User: The target is a bacterial ABM domain-containing protein.

Target sequence: MAGRTAACDGAGVSAPHRLLASTPEPPYVAVIFSSVRTEGDNGYEAMARSMLTLASEQPGFLGAEDAREDVGITVSYWQDEAAARAWKQVAAHLVAQRRGRDVWYSDYRVRVAQVVREYGPE

Starting minibinder: QAFNLDSLSERDQETLLKLLMKIIEGKPEDLDEIVSDLRRLIRENPDNPAAVRFMQSAIRVARRILLQ

Backbone model:
Amino acid sequence: MAGRTAACDGAGVSAPHRLLASTPEPPYVAVIFSSVRTEGDNGYEAMARSMLTLASEQPGFLGAEDAREDVGITVSYWQDEAAARAWKQVAAHLVAQRRGRDVWYSDYRVRVAQVVREYGPE
Amino acid sequence: QAFNLDSLSERDQETLLKLLMKIIEGKPEDLDEIVSDLRRLIRENPDNPAAVRFMQSAIRVARRILLQ
Repeated sequence: MAGRTAACDGAGVSAPHRLLASTPEPPYVAVIFSSVRTEGDNGYEAMARSMLTLASEQPGFLGAEDAREDVGITVSYWQDEAAARAWKQVAAHLVAQRRGRDVWYSDYRVRVAQVVREYGPE
Repeated sequence: QAFNLDSLSERDQETLLKLLMKIIEGKPEDLDEIVSDLRRLIRENPDNPAAVRFMQSAIRVARRILLQ
């Protein structure tokens, strides 16, 4: 994930065109961002949408998916780990420049995984 | 290749990050300044094609976000 993207959490997307990413044949990299929100929006929706838009223009971005209940999960897909890392560097600096503290999340975990197979209905 | 932020001078890094924050904050009145300043950064970094491509993408994103 491009750091703190949760733009697909349903908030702020007025007309989703696709809920599932259209990824190429594996292998590729998934960045999994699992989080628990703090109370209040505090500018979160706008920030998350704008970050996703910027991420989507970066080399190697393949798509993203998200869902949020008590736990929010955002998965972004990248051509390789270098592409994911390059974006995460920019994203980390943007978050630090704004607050540097956890104003949006009370807890979170980032997991990086290589996708080796994918399949769907027939 | 992928853009590396450390490939810019510290001054240009700070400028770029401030411009990206302005895009994210979503203030339409800032659009002309953002585009102008990004174009200036591009002119100042001609030997860094990854940075130039990143800054060009930021201009596109700024227009997409702030002209909506």

Every structure and outcome here is predicted, and none rests on a binding measurement.

What does the binder change E25D do?

Reply: It is predicted to be harmless, with no clear benefit. The binder's E25, in helix 1, has no stable contact with the target, whereas D25 forms a salt bridge with target R98. That pairing brings no evident advantage here, so the starting design remains the running best.

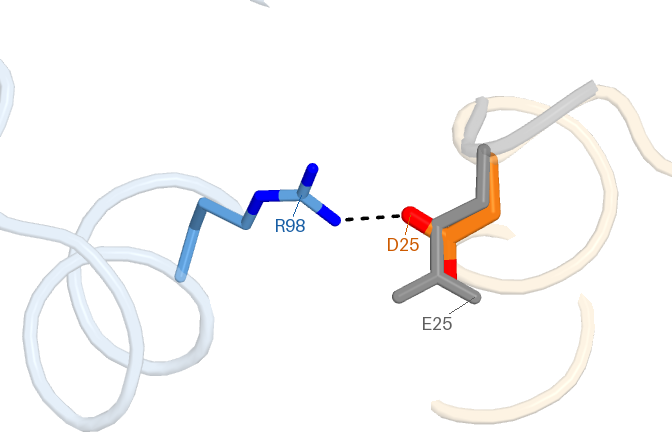
E25D is shown near target R98, with the old side chain gray, the new one orange and the target residue blue. Each close-up shows one of several predicted models, with close polar atoms joined by dashes; the text follows the consensus of the predictions, so the two can differ.

User: What about V61N, in helix 3?

Reply: The modelled interaction gets weaker, so V61 stays. Valine rests against target T53, L54 and E57. Asparagine keeps those neighbours and adds a hydrogen bond to the backbone of T53, but this probably does not repay the cost of taking a polar amide out of water.

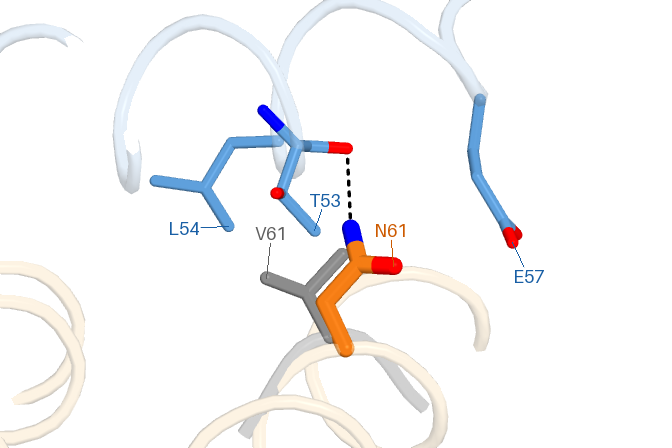
V61N is shown with target T53, L54 and E57.

User: How do A2M, S57K and A58F fare together?

Reply: They are expected to hurt badly and are dropped. The original small residues only graze the target: A2 at A86, S57 at E57 and Q58, and A58 at L54. The variant cannot be placed reliably on the target. Crowding by larger side chains is plausible, but no single change can be blamed.

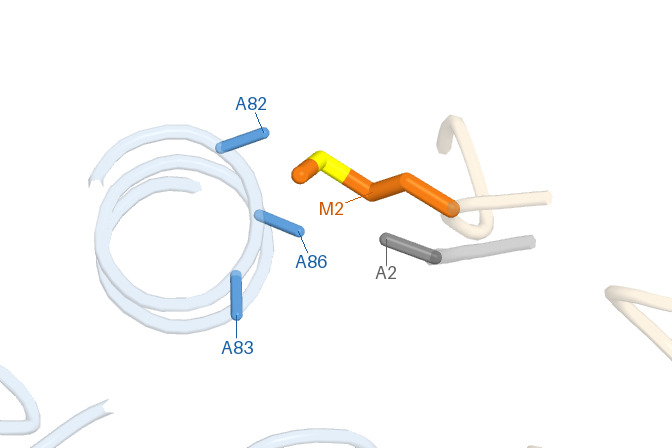
A2M is shown near target A82, A83 and A86, with the variant laid onto the earlier design's pose.

User: And D6N, K18E and V61I?

Reply: This trial comes out behind in the prediction and is set aside. In the running best, binder D6 hydrogen-bonds to target Q89, K18 brushes target Q97, and V61 meets target T53, L54 and E57. The variant's placement is too uncertain to tell which contact suffers.

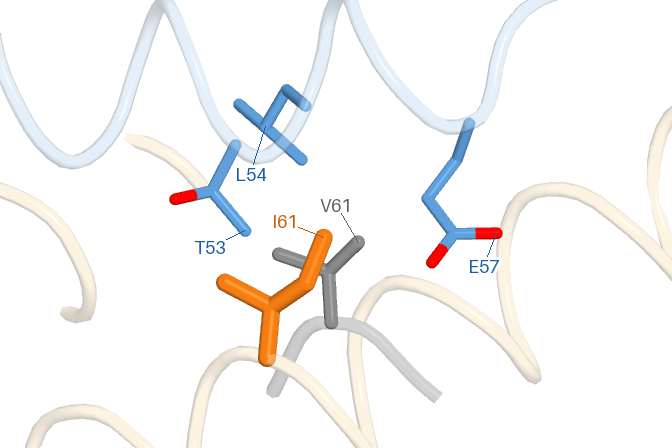
V61I is shown beside target T53, L54 and E57.

User: What happens with L5H, in the binder's opening loop?

Reply: The variant is predicted to bind more weakly, so L5 stays. Leucine lies against target Q89 and H93 while its backbone hydrogen-bonds to Q89. Histidine retains only H93, although binder L17 gains target Q97. A nonpolar side chain may help seat the loop for that backbone bond.

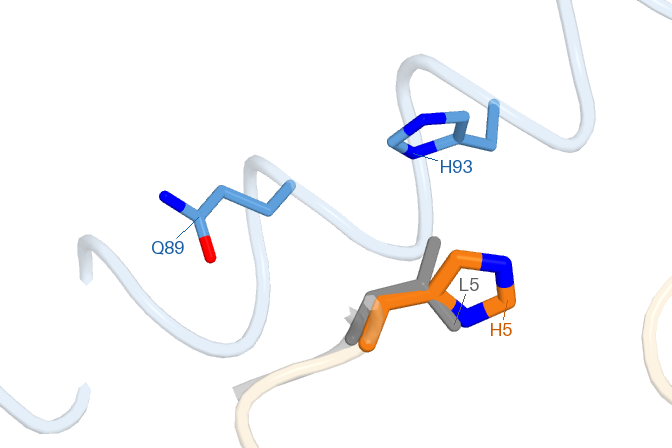
L5H is shown with target Q89 and H93.

User: What does L17P do in helix 1?

Reply: The modelled interaction is about unchanged, and the running best stands. Leucine touches target H93 and L94, while proline touches H93 and Q97, and binder I24 loses target M51. Proline often disrupts helices, and the contacts do not explain why it is tolerated here.

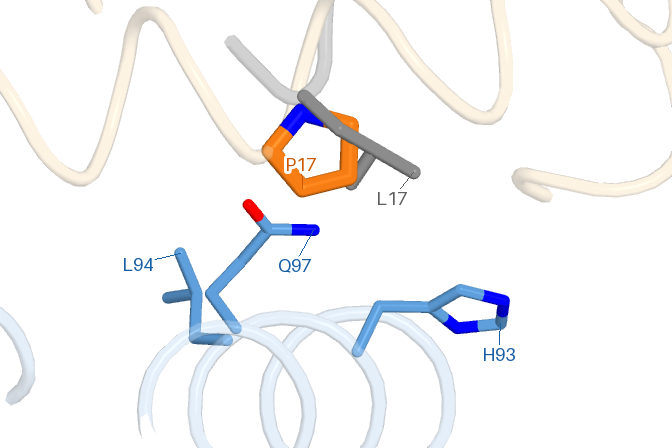
L17P is shown with target H93, L94 and Q97.

User: And I65L, in helix 3?

Reply: It comes out level in the prediction, so I65 stays. Both side chains sit against target S50 and T53, suggesting that this spot accepts either branching pattern in a nonpolar residue of this size.

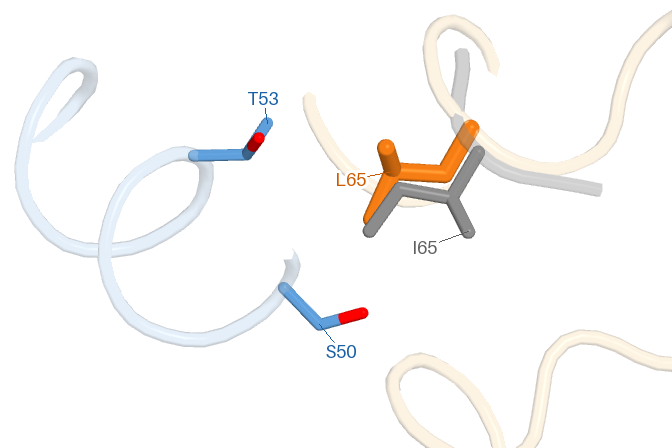
I65L is shown beside target S50 and T53.

User: How does I24F fare?

Reply: It is predicted to bind much more tightly and becomes the running best. From helix 1, both isoleucine and phenylalanine reach target M47, S50, M51 and L94. Elsewhere, binder M21 gains target Q97, and binder I65 loses target T53. Since position 24 keeps the same partners, the likely gain is in fit: a broad aromatic ring can fill more of this largely hydrophobic patch, and flexible methionines can mould around it.

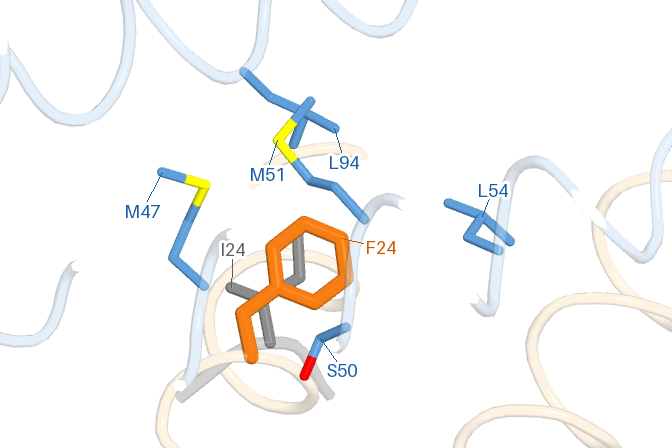
I24F is shown among target M47, S50, M51, L54 and L94.

User: With F24 in place, what does L17K do?

Reply: It is predicted to be harmless but is not adopted. Lysine keeps leucine's contact with target H93, perhaps through its hydrocarbon stem, and loses L94. Binder M21 and I65 gain target M47 and T53, respectively, while target Q89 loses its packing with binder L5 and its hydrogen bond with binder D6. These shifts may roughly cancel.

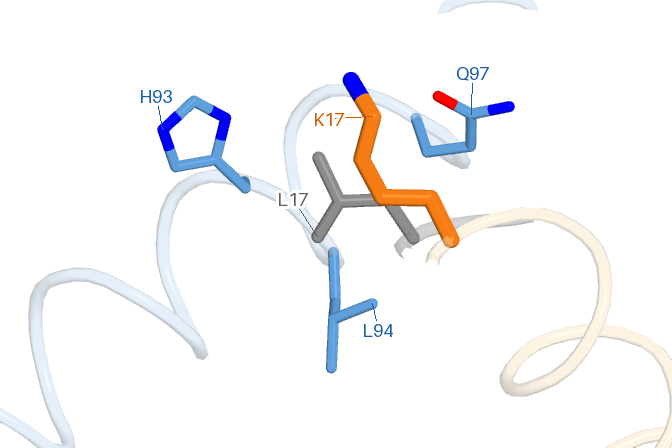
L17K is shown near target H93, L94 and Q97.

User: What about L5F, M21E and F24I together?

Reply: The modelled interaction gets weaker, and none is kept. Binder F5 preserves leucine's contacts. E21 gives up methionine's contacts with target L94 and W104, keeps Q97 and R98, and forms a salt bridge with target R101. I24 lacks the ring's contact with target M51, and binder L20 loses target L54. Undoing I24F probably contributes, though this trial cannot separate the changes.

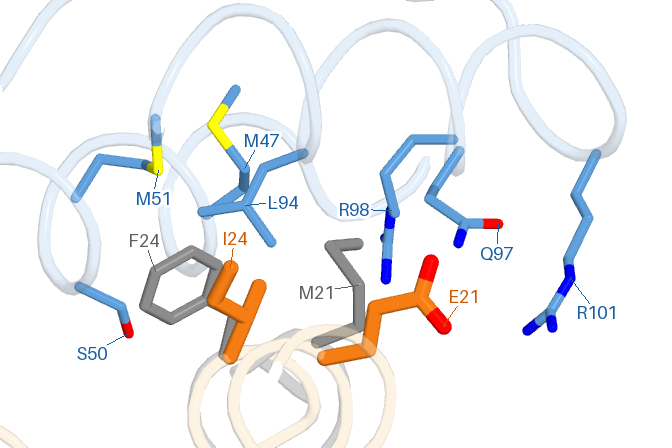
F24I and M21E are shown with target M47, S50, M51, L94, Q97, R98 and R101.

User: What does S57H do in helix 3?

Reply: It is predicted to be very harmful, so S57 stays. In the running best, this serine hydrogen-bonds to target Q58. With histidine, no dependable binding arrangement emerges, perhaps because the ring needs more room than the small hydroxyl does.

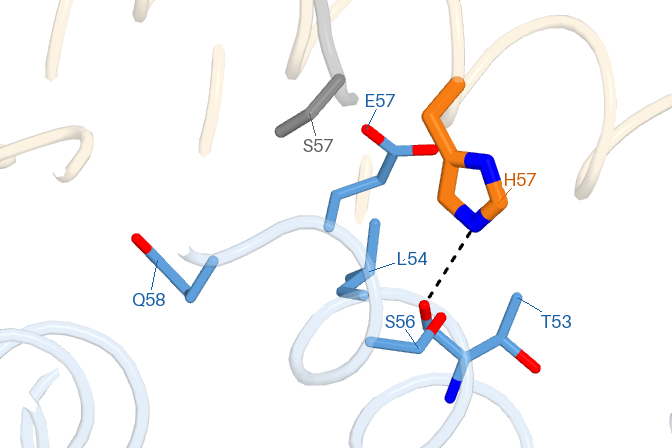
S57H is shown with target T53, L54, S56, E57 and Q58.

User: And F54Y, on the same helix?

Reply: It falls far behind in the prediction and is dropped. Binder F54 spans target Q58 and V90, whereas tyrosine meets target L54 and Q58. Binder F3 also loses V90. The added hydroxyl may be hard to bury, shifting the ring and disturbing the hydrophobic cluster around V90.

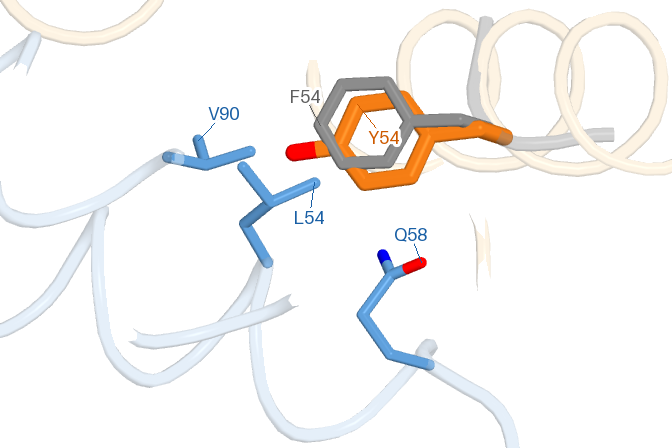
F54Y is shown beside target L54, Q58 and V90.

User: How does the combination of F24H, E25D and F54N do?

Reply: It is predicted to bind far more weakly and is discarded. Beforehand, binder F24 occupies the target's methionine patch, E25 skims target R98, and F54 meets target Q58 and V90. The variant has no trustworthy placement. Making both phenylalanines polar is the likely cause, though neither change is isolated.

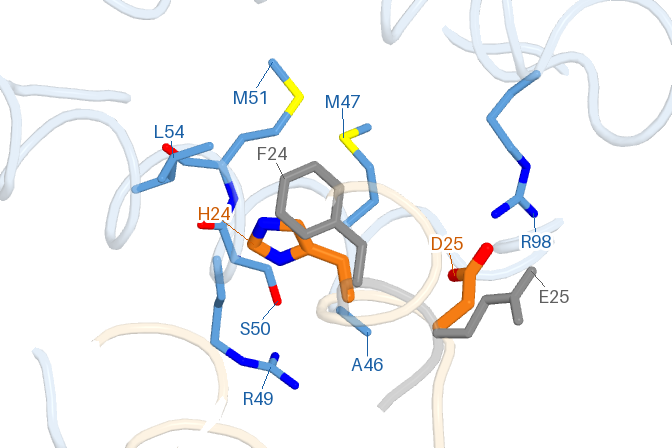
F24H and E25D are shown near target M47, S50, M51, L54 and R98, with the variant laid onto the earlier design's pose.

User: What about E25D alone, on the running best?

Reply: Here it is expected to help, and it joins F24 in the running best. A glancing contact with target R98 becomes a salt bridge, while binder L17 gains target Q97 and binder M21 gains target M47. The shorter side chain may position its charge better. The same bridge brings no clear gain in the starting design, so its value appears to depend on F24.

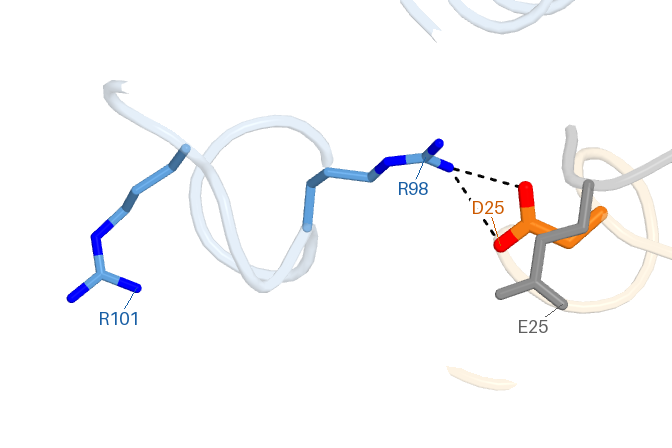
E25D is shown with target R98 and R101.

User: What happens with A2Y, L20I and A58I?

Reply: The modelled interaction gets stronger, and all three are carried forward. Binder A2 only grazes target A82 and A86, but Y2 lies against P59, A82, A83 and A86 and hydrogen-bonds to target D80. I20 keeps leucine's contact with target L94 but loses L54, which I58 now reaches where alanine has no lasting contact. Binder L17 loses target Q97, and binder F54 loses target L54. Tyrosine's ring and hydroxyl seem well matched to their surroundings, but the credit belongs to the set.

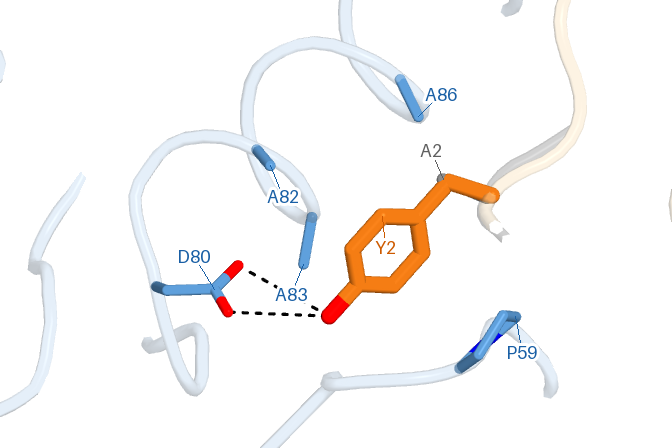
A2Y is shown among target P59, D80, A82, A83 and A86.

User: And L17S, F54N and V61L?

Reply: They are expected to hurt greatly, so the running best stands. In that design, binder L17 touches target H93 and L94, F54 touches target Q58 and V90, and V61 touches target T53, L54 and E57. The variant's position is unresolved. F54N is a reasonable suspect, since that position is sensitive even to tyrosine while position 17 tolerates other changes, but it is never tested alone.

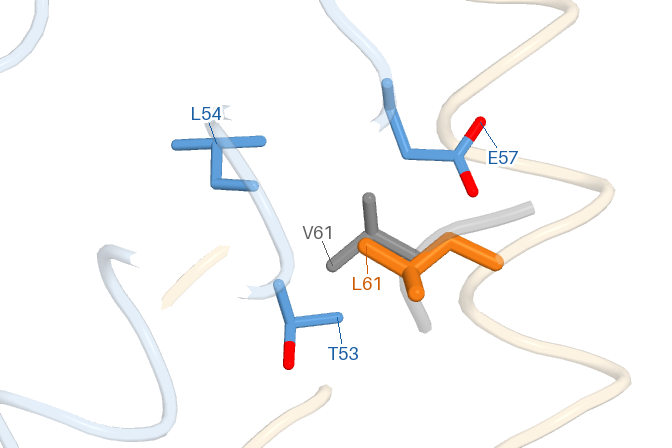
V61L is shown with target T53, L54 and E57.

User: Which design is best overall?

Reply: The one carrying A2Y, L20I, I24F, E25D and A58I. It comes out far ahead of the start in the prediction, with a confidently modelled interface.

Its sequence: QYFNLDSLSERDQETLLKLIMKIFDGKPEDLDEIVSDLRRLIRENPDNPAAVRFMQSIIRVARRILLQ

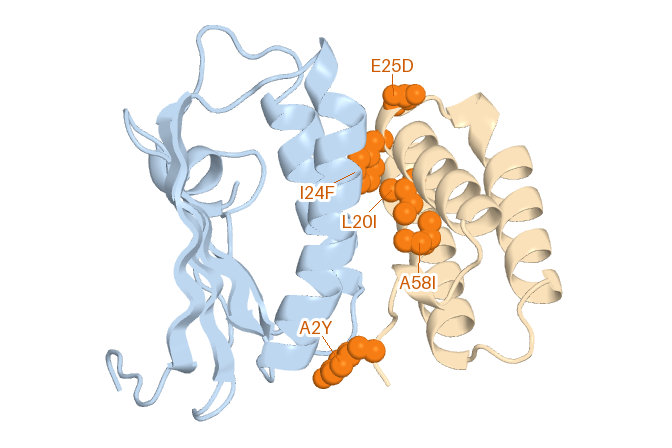
The final complex shows the target in pale blue and the binder in pale orange, with side chains that differ from the start as orange spheres.

User: What does this target want from a binder?

Reply: The predictions favor a hydrophobic centre, with phenylalanine at binder position 24 against target M47, M51, L54 and L94, and another at position 54 against target Q58 and V90. Nearby, they favor a small hydrogen-bonding serine at binder position 57, valine at 61, and leucine at 5 against target Q89 and H93.

Around that centre, they favor aspartate at binder position 25 for target R98 when F24 is present. Binder Y2, I20 and I58 are favored as a group. Binder R60 and R64 form salt bridges with target E57, though no trial tests their importance, and positions 17 and 65 tolerate the single changes tried.

The predictions argue against tyrosine at binder position 54, histidine at 5 or 57, and asparagine at 61. Less directly, they warn against making the aromatic anchors polar or enlarging several small interface residues without checking for room. A new hydrogen bond or salt bridge does not by itself ensure tighter predicted binding, and seems most useful when the hydrophobic fit is preserved.